User: The target is a helix-turn-helix domain-containing protein from Paenibacillus.

Target sequence: MYLCNVAIRHCLSPAILNKGGVHLPQSASNRILFGELINQRRNELDLKLKHIAKFCGVSTNFISLVERGLKSPRDEVISKLAEILELDENSLFEMLDKIPPSINSVINEHDGFRELLGELSKKVKDEKLRNQLYVEVYDVYVDFLKRNNLE

Starting minibinder: QSDEEEIRERKDEYAEIVRSMVASGNPNAGDLMKVFEQFLALIEQGNFGEEIDDLLTRMSRIVLAAIRQ

Computed backbone of the complex, before any changes:
Amino acid sequence: MYLCNVAIRHCLSPAILNKGGVHLPQSASNRILFGELINQRRNELDLKLKHIAKFCGVSTNFISLVERGLKSPRDEVISKLAEILELDENSLFEMLDKIPPSINSVINEHDGFRELLGELSKKVKDEKLRNQLYVEVYDVYVDFLKRNNLE
Amino acid sequence: QSDEEEIRERKDEYAEIVRSMVASGNPNAGDLMKVFEQFLALIEQGNFGEEIDDLLTRMSRIVLAAIRQ
């Protein structure tokens, strides 16, 4: 949350991307914002396209197209971009509407948790009630961390 | 790397963008539509190489110019 705000504060706003009677689909807007962040960060670190491309195992043209918002990188490339550009990996995945690998691992590793999420999706459909549930779950989590000295 | 599935997604996206620019009377709509027609022709021919990436780049530039004006 906090790191996400820092990572995107230099991006173009959605309002700019929809000006002039142009309507960009959300996926296109996401790719353009992602690409601009990658380009800005690469320039801040004084890195060339060839350095990024070599590290990521892709062509320089592919990185150029990613920076222009024309192509979405695969998960492996997103992770390598986060590494070389010193950006938060989860934030980059979230910009592209993808579940970050760390969250995906937690979901995939525990059958009971997946079943709980399935139950929640079926039985708690009201957004207000669902948000209230999330707050209550977070409070339990915070108390758990305190009790177990994991803060 | 471009592949056929991603190019077809771009097709759907640019079709929507063309429709919105035409509906709003955007002065760049004609230029975008011309390039989009070339892009569609390459898809019909099964040409998913460098030329289609060039057309994607040209369409992106037209759209960004329209947004910035």
């Amino acid at each position: 949350m906090y790191l996400c705000n820092v990572a995107i504060r230099h991006c173009l706003s959605p309002a700019i991307l929809n000006k002039g009677g142009v309507h960009l689909p959300q996926s296109a807007s996401n790719r353009i914002l992602f690409g601009e962040l990658i380009n800005q960060r690469r320039n801040e670190l004084d890195l060339k396209l060839k350095h990024i491309a070599k590290f990521c195992g892709v062509s320089t043209n592919f990185i150029s197209l990613v920076e222009r918002g024309l192509k979405s990188p695969r998960d492996e490339v997103i992770s390598k971009l986060a590494e070389i550009l010193e950006l938060d990996e989860n934030s980059l995945f979230e910009m592209l509407d993808k579940i970050p690998p760390s969250i995906n691992s937690v979901i995939n590793e525990h059958d009971g948790f997946r079943e709980l999420l399935g139950e929640l999706s079926k039985k708690v459909k009201d957004e207000k009630l669902r948000n209230q549930l999330y707050v209550e779950v977070y409070d339990v989590y915070v108390d758990f961390l305190k009790r177990n000295n994991l803060e | 790397q471009s592949d056929e599935e991603e190019i077809r997604e771009r097709k759907d996206e640019y079709a929507e963008i063309v429709r919105s620019m035409v509906a709003s009377g955007n002065p760049n709509a004609g230029d975008l539509m011309k390039v989009f027609e070339q892009f569609l022709a390459l898809i019909e021919q099964g040409n998913f190489g460098e030329e289609i990436d060039d057309l994607l780049t040209r369409m992106s530039r037209i759209v960004l110019a329209a947004i910035r004006q």

Expert: All structures and outcomes here are computed predictions, untested by experiment.

User: What do the binder mutations E6K and I67T do to binding?

Expert: Predicted binding becomes far weaker. E6 originally touches target K71 and S72, while I67 nestles against target I16, L17, V22 and L24. The candidate has no reliable pose. Lysine may repel K71, and threonine may be too polar for that greasy patch, but their effects cannot be separated.

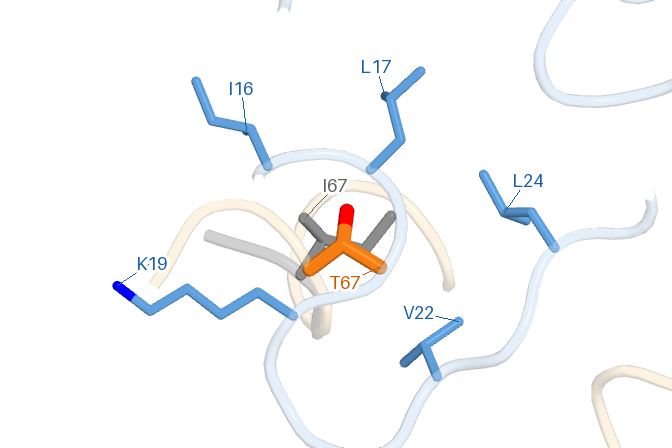
I67T overlaid on the earlier pose near target I16, L17, V22 and L24, with the old side chain gray, the new one orange and target residues blue. Throughout, dashed lines are the polar contacts of just the one model drawn; the discussion ignores those that don't recur across predictions.

User: Would D53N with V63F hurt the binder's grip?

Expert: No, predicted binding holds steady. N53 gives up a salt bridge to target K71 and rests against target L70. V63 only grazes target V22 and L24, whereas phenylalanine reaches target L24, A28, S29 and I32. The added packing brings no net gain, so the start remains the baseline.

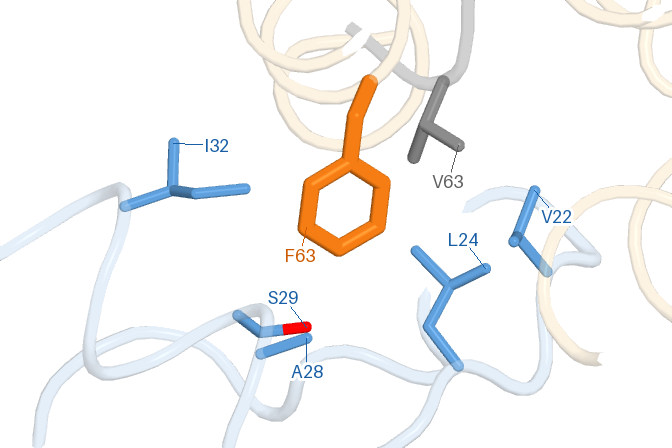
V63F among target V22, L24, A28, S29 and I32.

User: Is E6L with E13Y bad news for binding?

Expert: Yes, very bad news in the prediction, with no trustworthy pose. Baseline E13 forms a salt bridge with target R31 and a hydrogen bond with target S27, while E6 lies against target K71. Both mutations remove negative charge beside positive residues, a plausible cause.

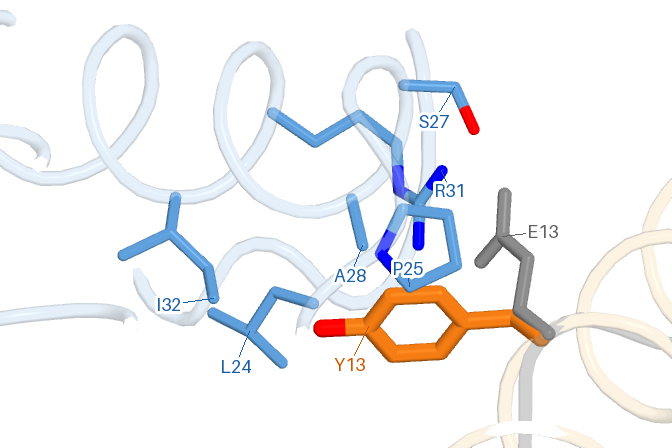
E13Y overlaid on the earlier pose near target P25, S27 and R31.

User: What consequence does S2A have?

Expert: Modelled binding weakens, and the pose becomes uncertain. S2 sits in a binder loop without lasting target contact, so the contacts do not explain this.

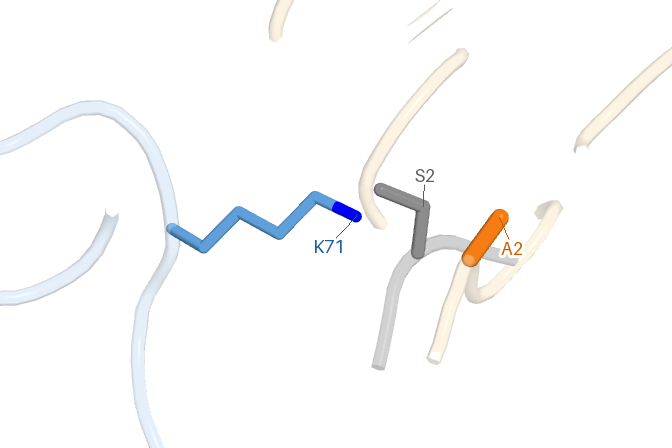
S2A with target K71.

User: Would N26S with L56I loosen the grip?

Expert: No, it is expected to hold about steady. Binder loop residue 26 loses its hydrogen bond to the backbone of target G20, while I56 in helix 3 meets target L70 more fully. The pose shifts, and neither mutation is kept.

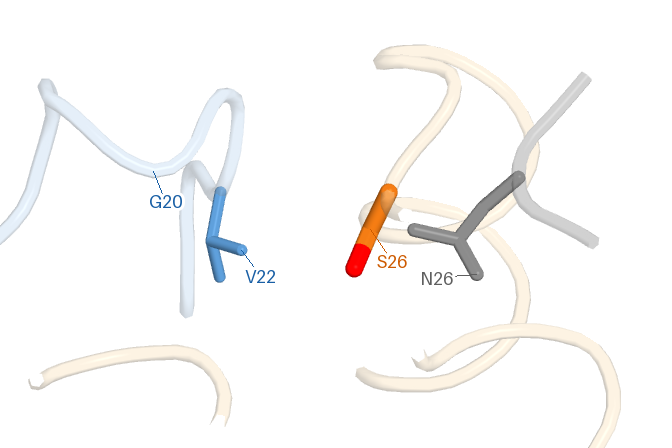
N26S near target G20 and V22.

User: Is E13T alone bad news?

Expert: Yes, predicted binding falls sharply, leaving no dependable pose. Threonine is short and neutral, so it cannot reproduce the salt bridge from helix 1 to target R31. This suggests that glutamate's reach and charge matter.

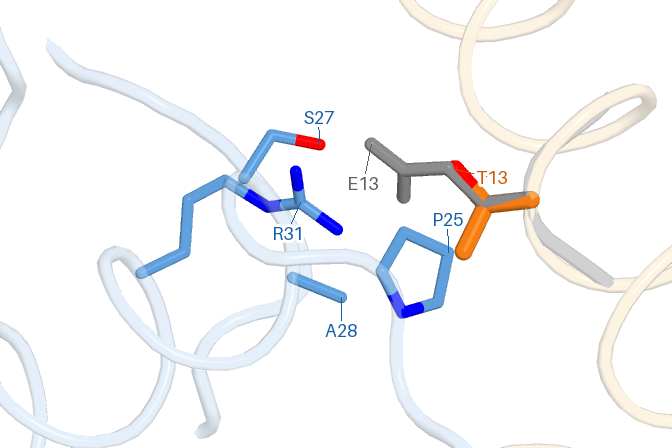
E13T overlaid on the earlier pose near target P25, S27, A28 and R31.

User: How does E13L with M21L affect binding?

Expert: Computed binding becomes weaker, and the binder's placement is uncertain. Leucine can make neither of E13's polar contacts, with target S27 and R31. M21 originally leans on target V22, so its replacement may also contribute.

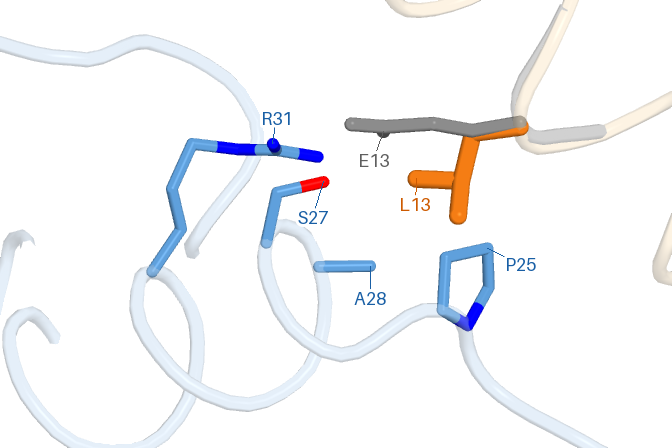
E13L overlaid on the earlier pose near target P25, S27, A28 and R31.

User: Would D3R with S24A hurt the grip?

Expert: No, the predicted grip improves greatly, and this becomes the baseline. Both lie in helix 1, where position 3 makes no stable target contact before or after. A24 stays against target G21 but loses serine's hydrogen bond to its backbone. The salt bridge to target K71 passes from binder D53 to E6, while binder D53 and L56 settle against target L70. Alanine may stabilize the helix, but neither mutation can be credited alone.

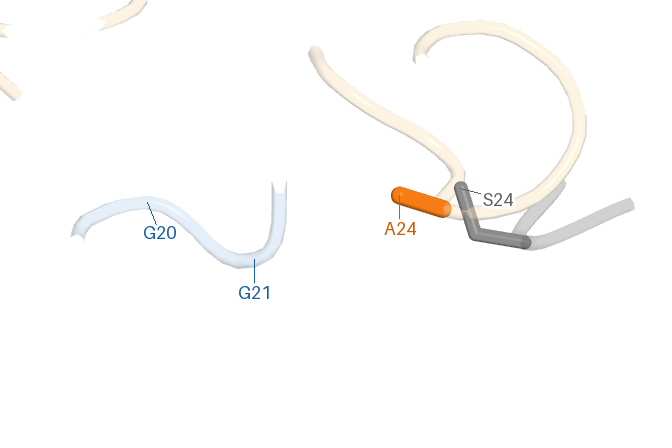
S24A beside target G20 and G21.

User: Is D54K bad news for this baseline?

Expert: It is predicted to be neither good nor bad, and is not kept. D54 in helix 3 only brushes target R68, and lysine finds no lasting partner, so charge seems unimportant here.

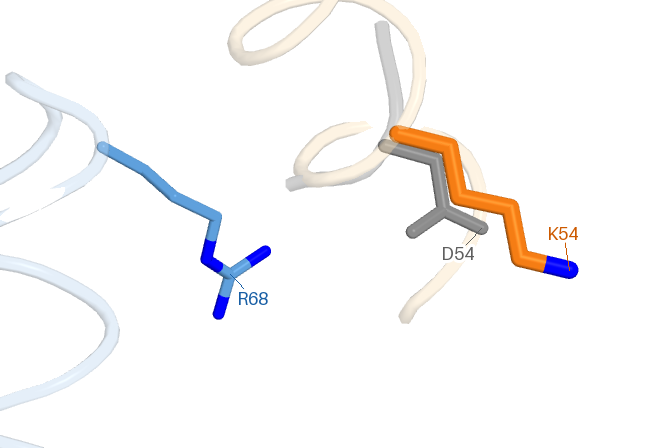
D54K near target R68.

User: What does R10L do to binding?

Expert: Predicted binding becomes much weaker. In helix 1, R10 lies against target R31 despite their like charges, and hydrogen bonds to the backbone of target L70. Leucine scarcely reaches either. Arginine's length and hydrogen bond apparently outweigh any repulsion.

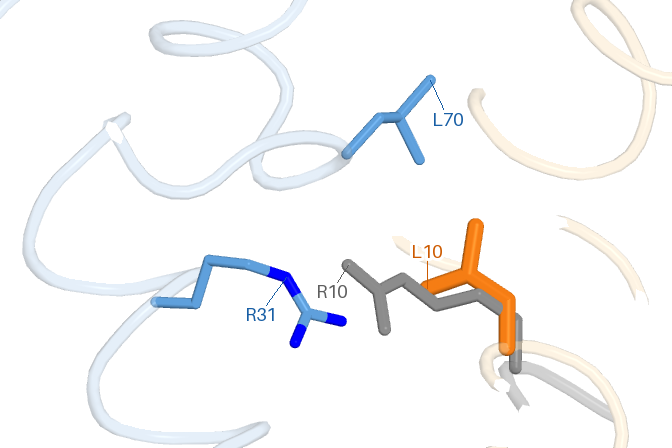
R10L near target R31 and L70.

User: Would E13F with S20N weaken the grip?

Expert: Yes, the modelled grip suffers greatly. In a shifted pose, F13 spreads over target residues including L24, P25 and L33, but the salt bridge to target R31 is gone. N20 loses serine's hydrogen bond to the backbone of target H23. Broad packing seems a poor substitute for these polar contacts.

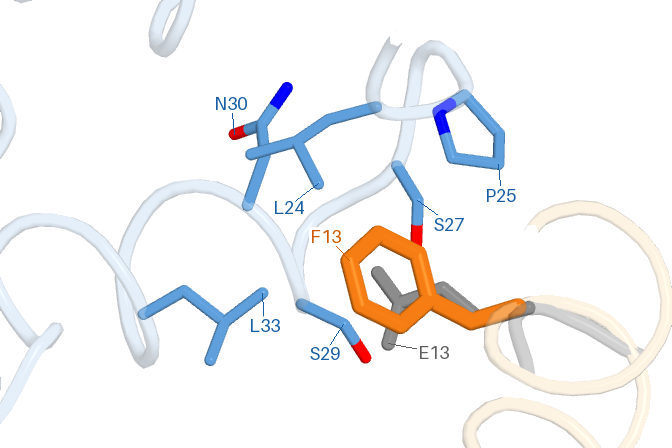
E13F near target L24, P25, S27, S29, N30 and L33, with the old binder overlaid on the new pose.

User: Is R19E bad news?

Expert: No, expected binding is about the same, and the baseline stays. Neither side chain at this helix 1 position consistently touches the target, which probably explains the tolerance.

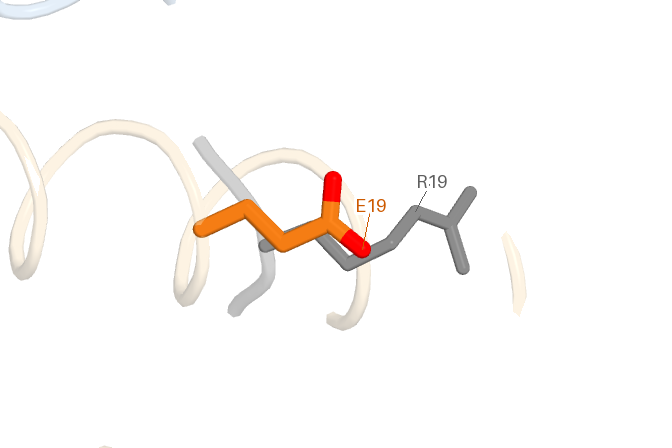
R19E, with no target residue close enough to draw.

User: What consequence does Y14W have?

Expert: Predicted binding weakens. Y14 in helix 1 skims target R31 and I32, while tryptophan presses against I32. However, binder V63 loses its packing there, and binder S60 loses its hydrogen bond to the backbone of target R68. The larger ring may crowd helix 3.

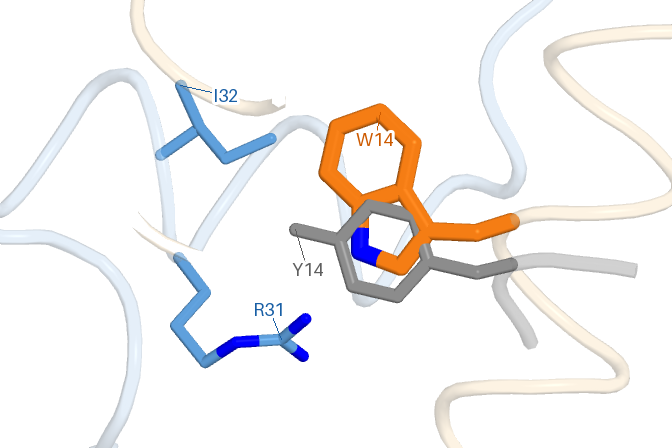
Y14W beside target R31 and I32.

User: Would E6Y with R68L hurt the grip?

Expert: Yes, it is predicted to weaken. Y6 touches target L70 and K71 and hydrogen bonds to the L70 backbone, but forfeits the K71 salt bridge. Binder R68 pairs with target E36, whereas leucine merely grazes target L33. Either lost charge pair could be responsible.

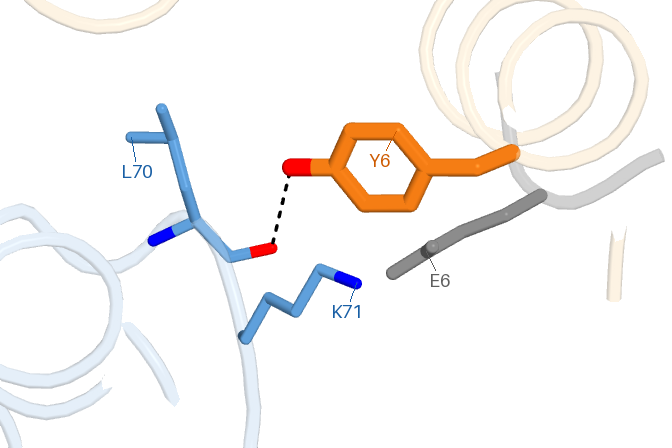
E6Y beside target L70 and K71.

User: Is E13Q with S60E bad news?

Expert: Yes, computed binding is far worse, with no reliable pose. Glutamine keeps E13's length but lacks the charge that complements target R31. S60 sits against target I32 and bonds to the backbone of target R68, where glutamate may be too bulky. Either could cause the loss.

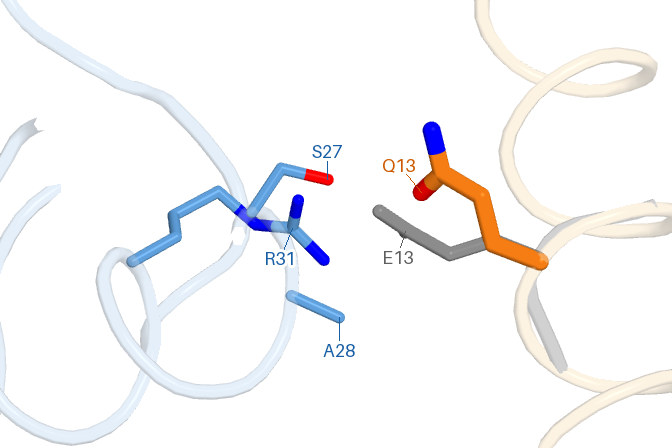
E13Q overlaid on the earlier pose near target S27, A28 and R31.

User: What does S60T alone do?

Expert: Predicted binding becomes far weaker. Threonine still touches target I32 but loses the hydrogen bond to the backbone of target R68. Further along helix 3, V63 and I67 lose their packing against target I32 and L24, respectively. Even an extra methyl group appears too much here.

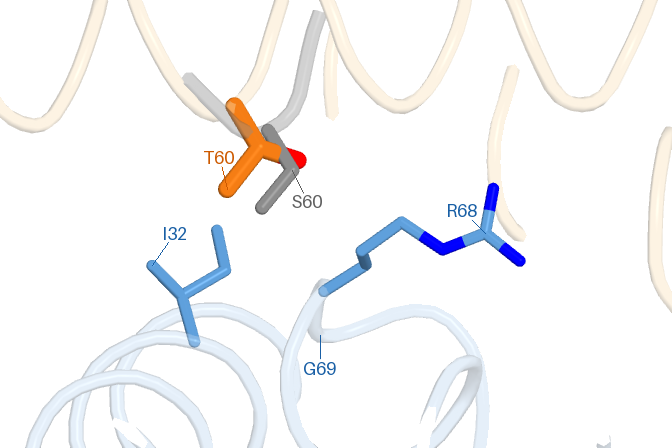
S60T among target I32, R68 and G69.

User: Would A66V hurt the grip?

Expert: No, the predicted grip improves, and the mutation is kept. A66 in helix 3 hardly reaches target K19. Valine rests against target V22 and gains a backbone hydrogen bond with target N18, so a larger nonpolar side chain may help secure this target loop.

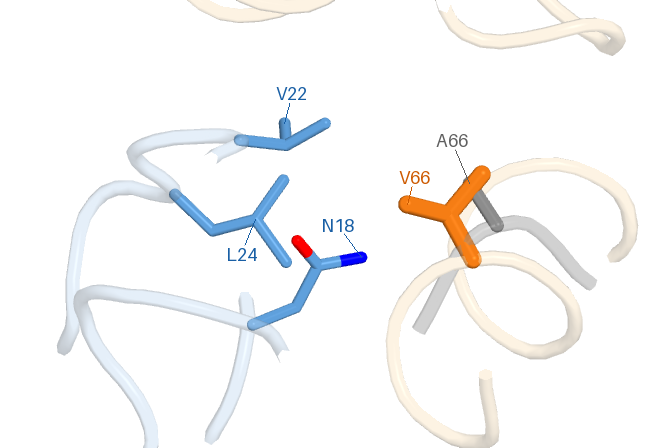
A66V near target N18, V22 and L24.

User: Which design is best overall?

Expert: The candidate carrying D3R, S24A and A66V. It is predicted to bind far better than the start, with a confidently modelled interface.

Final sequence: QSREEEIRERKDEYAEIVRSMVAAGNPNAGDLMKVFEQFLALIEQGNFGEEIDDLLTRMSRIVLAVIRQ

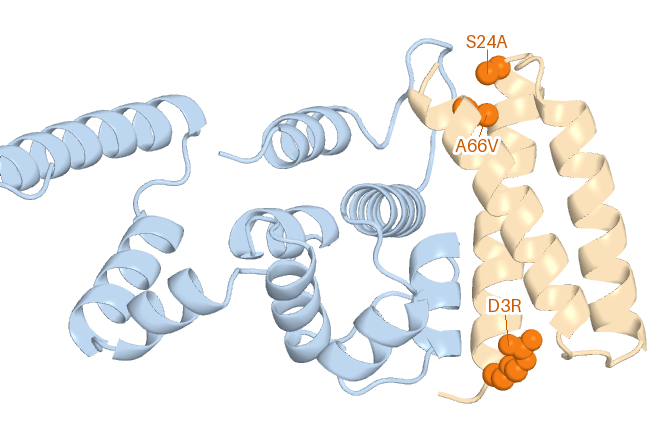
The final complex, with the target pale blue, the binder pale orange and the D3R, S24A and A66V side chains as orange spheres.

User: What does this target want from a binder?

Expert: The predictions favor precise polar contacts: glutamate at binder position 13 for target R31, arginine at 10 for the backbone of target L70, and a small serine at 60 for the backbone of target R68. Salt bridges from binder E6 to target K71 and binder R68 to target E36 also look useful, though that evidence comes from paired mutations.

They also favor nonpolar packing, with binder I17, M21, A24, V66 and I67 covering target V22, L24 and P25, and binder V63 and L64 meeting target I32. Charge reversal is tolerated at binder positions 19 and 54. The predictions argue against removing E13's charge, replacing R10 with leucine, enlarging S60 or Y14, or trading salt bridges for extra bulk.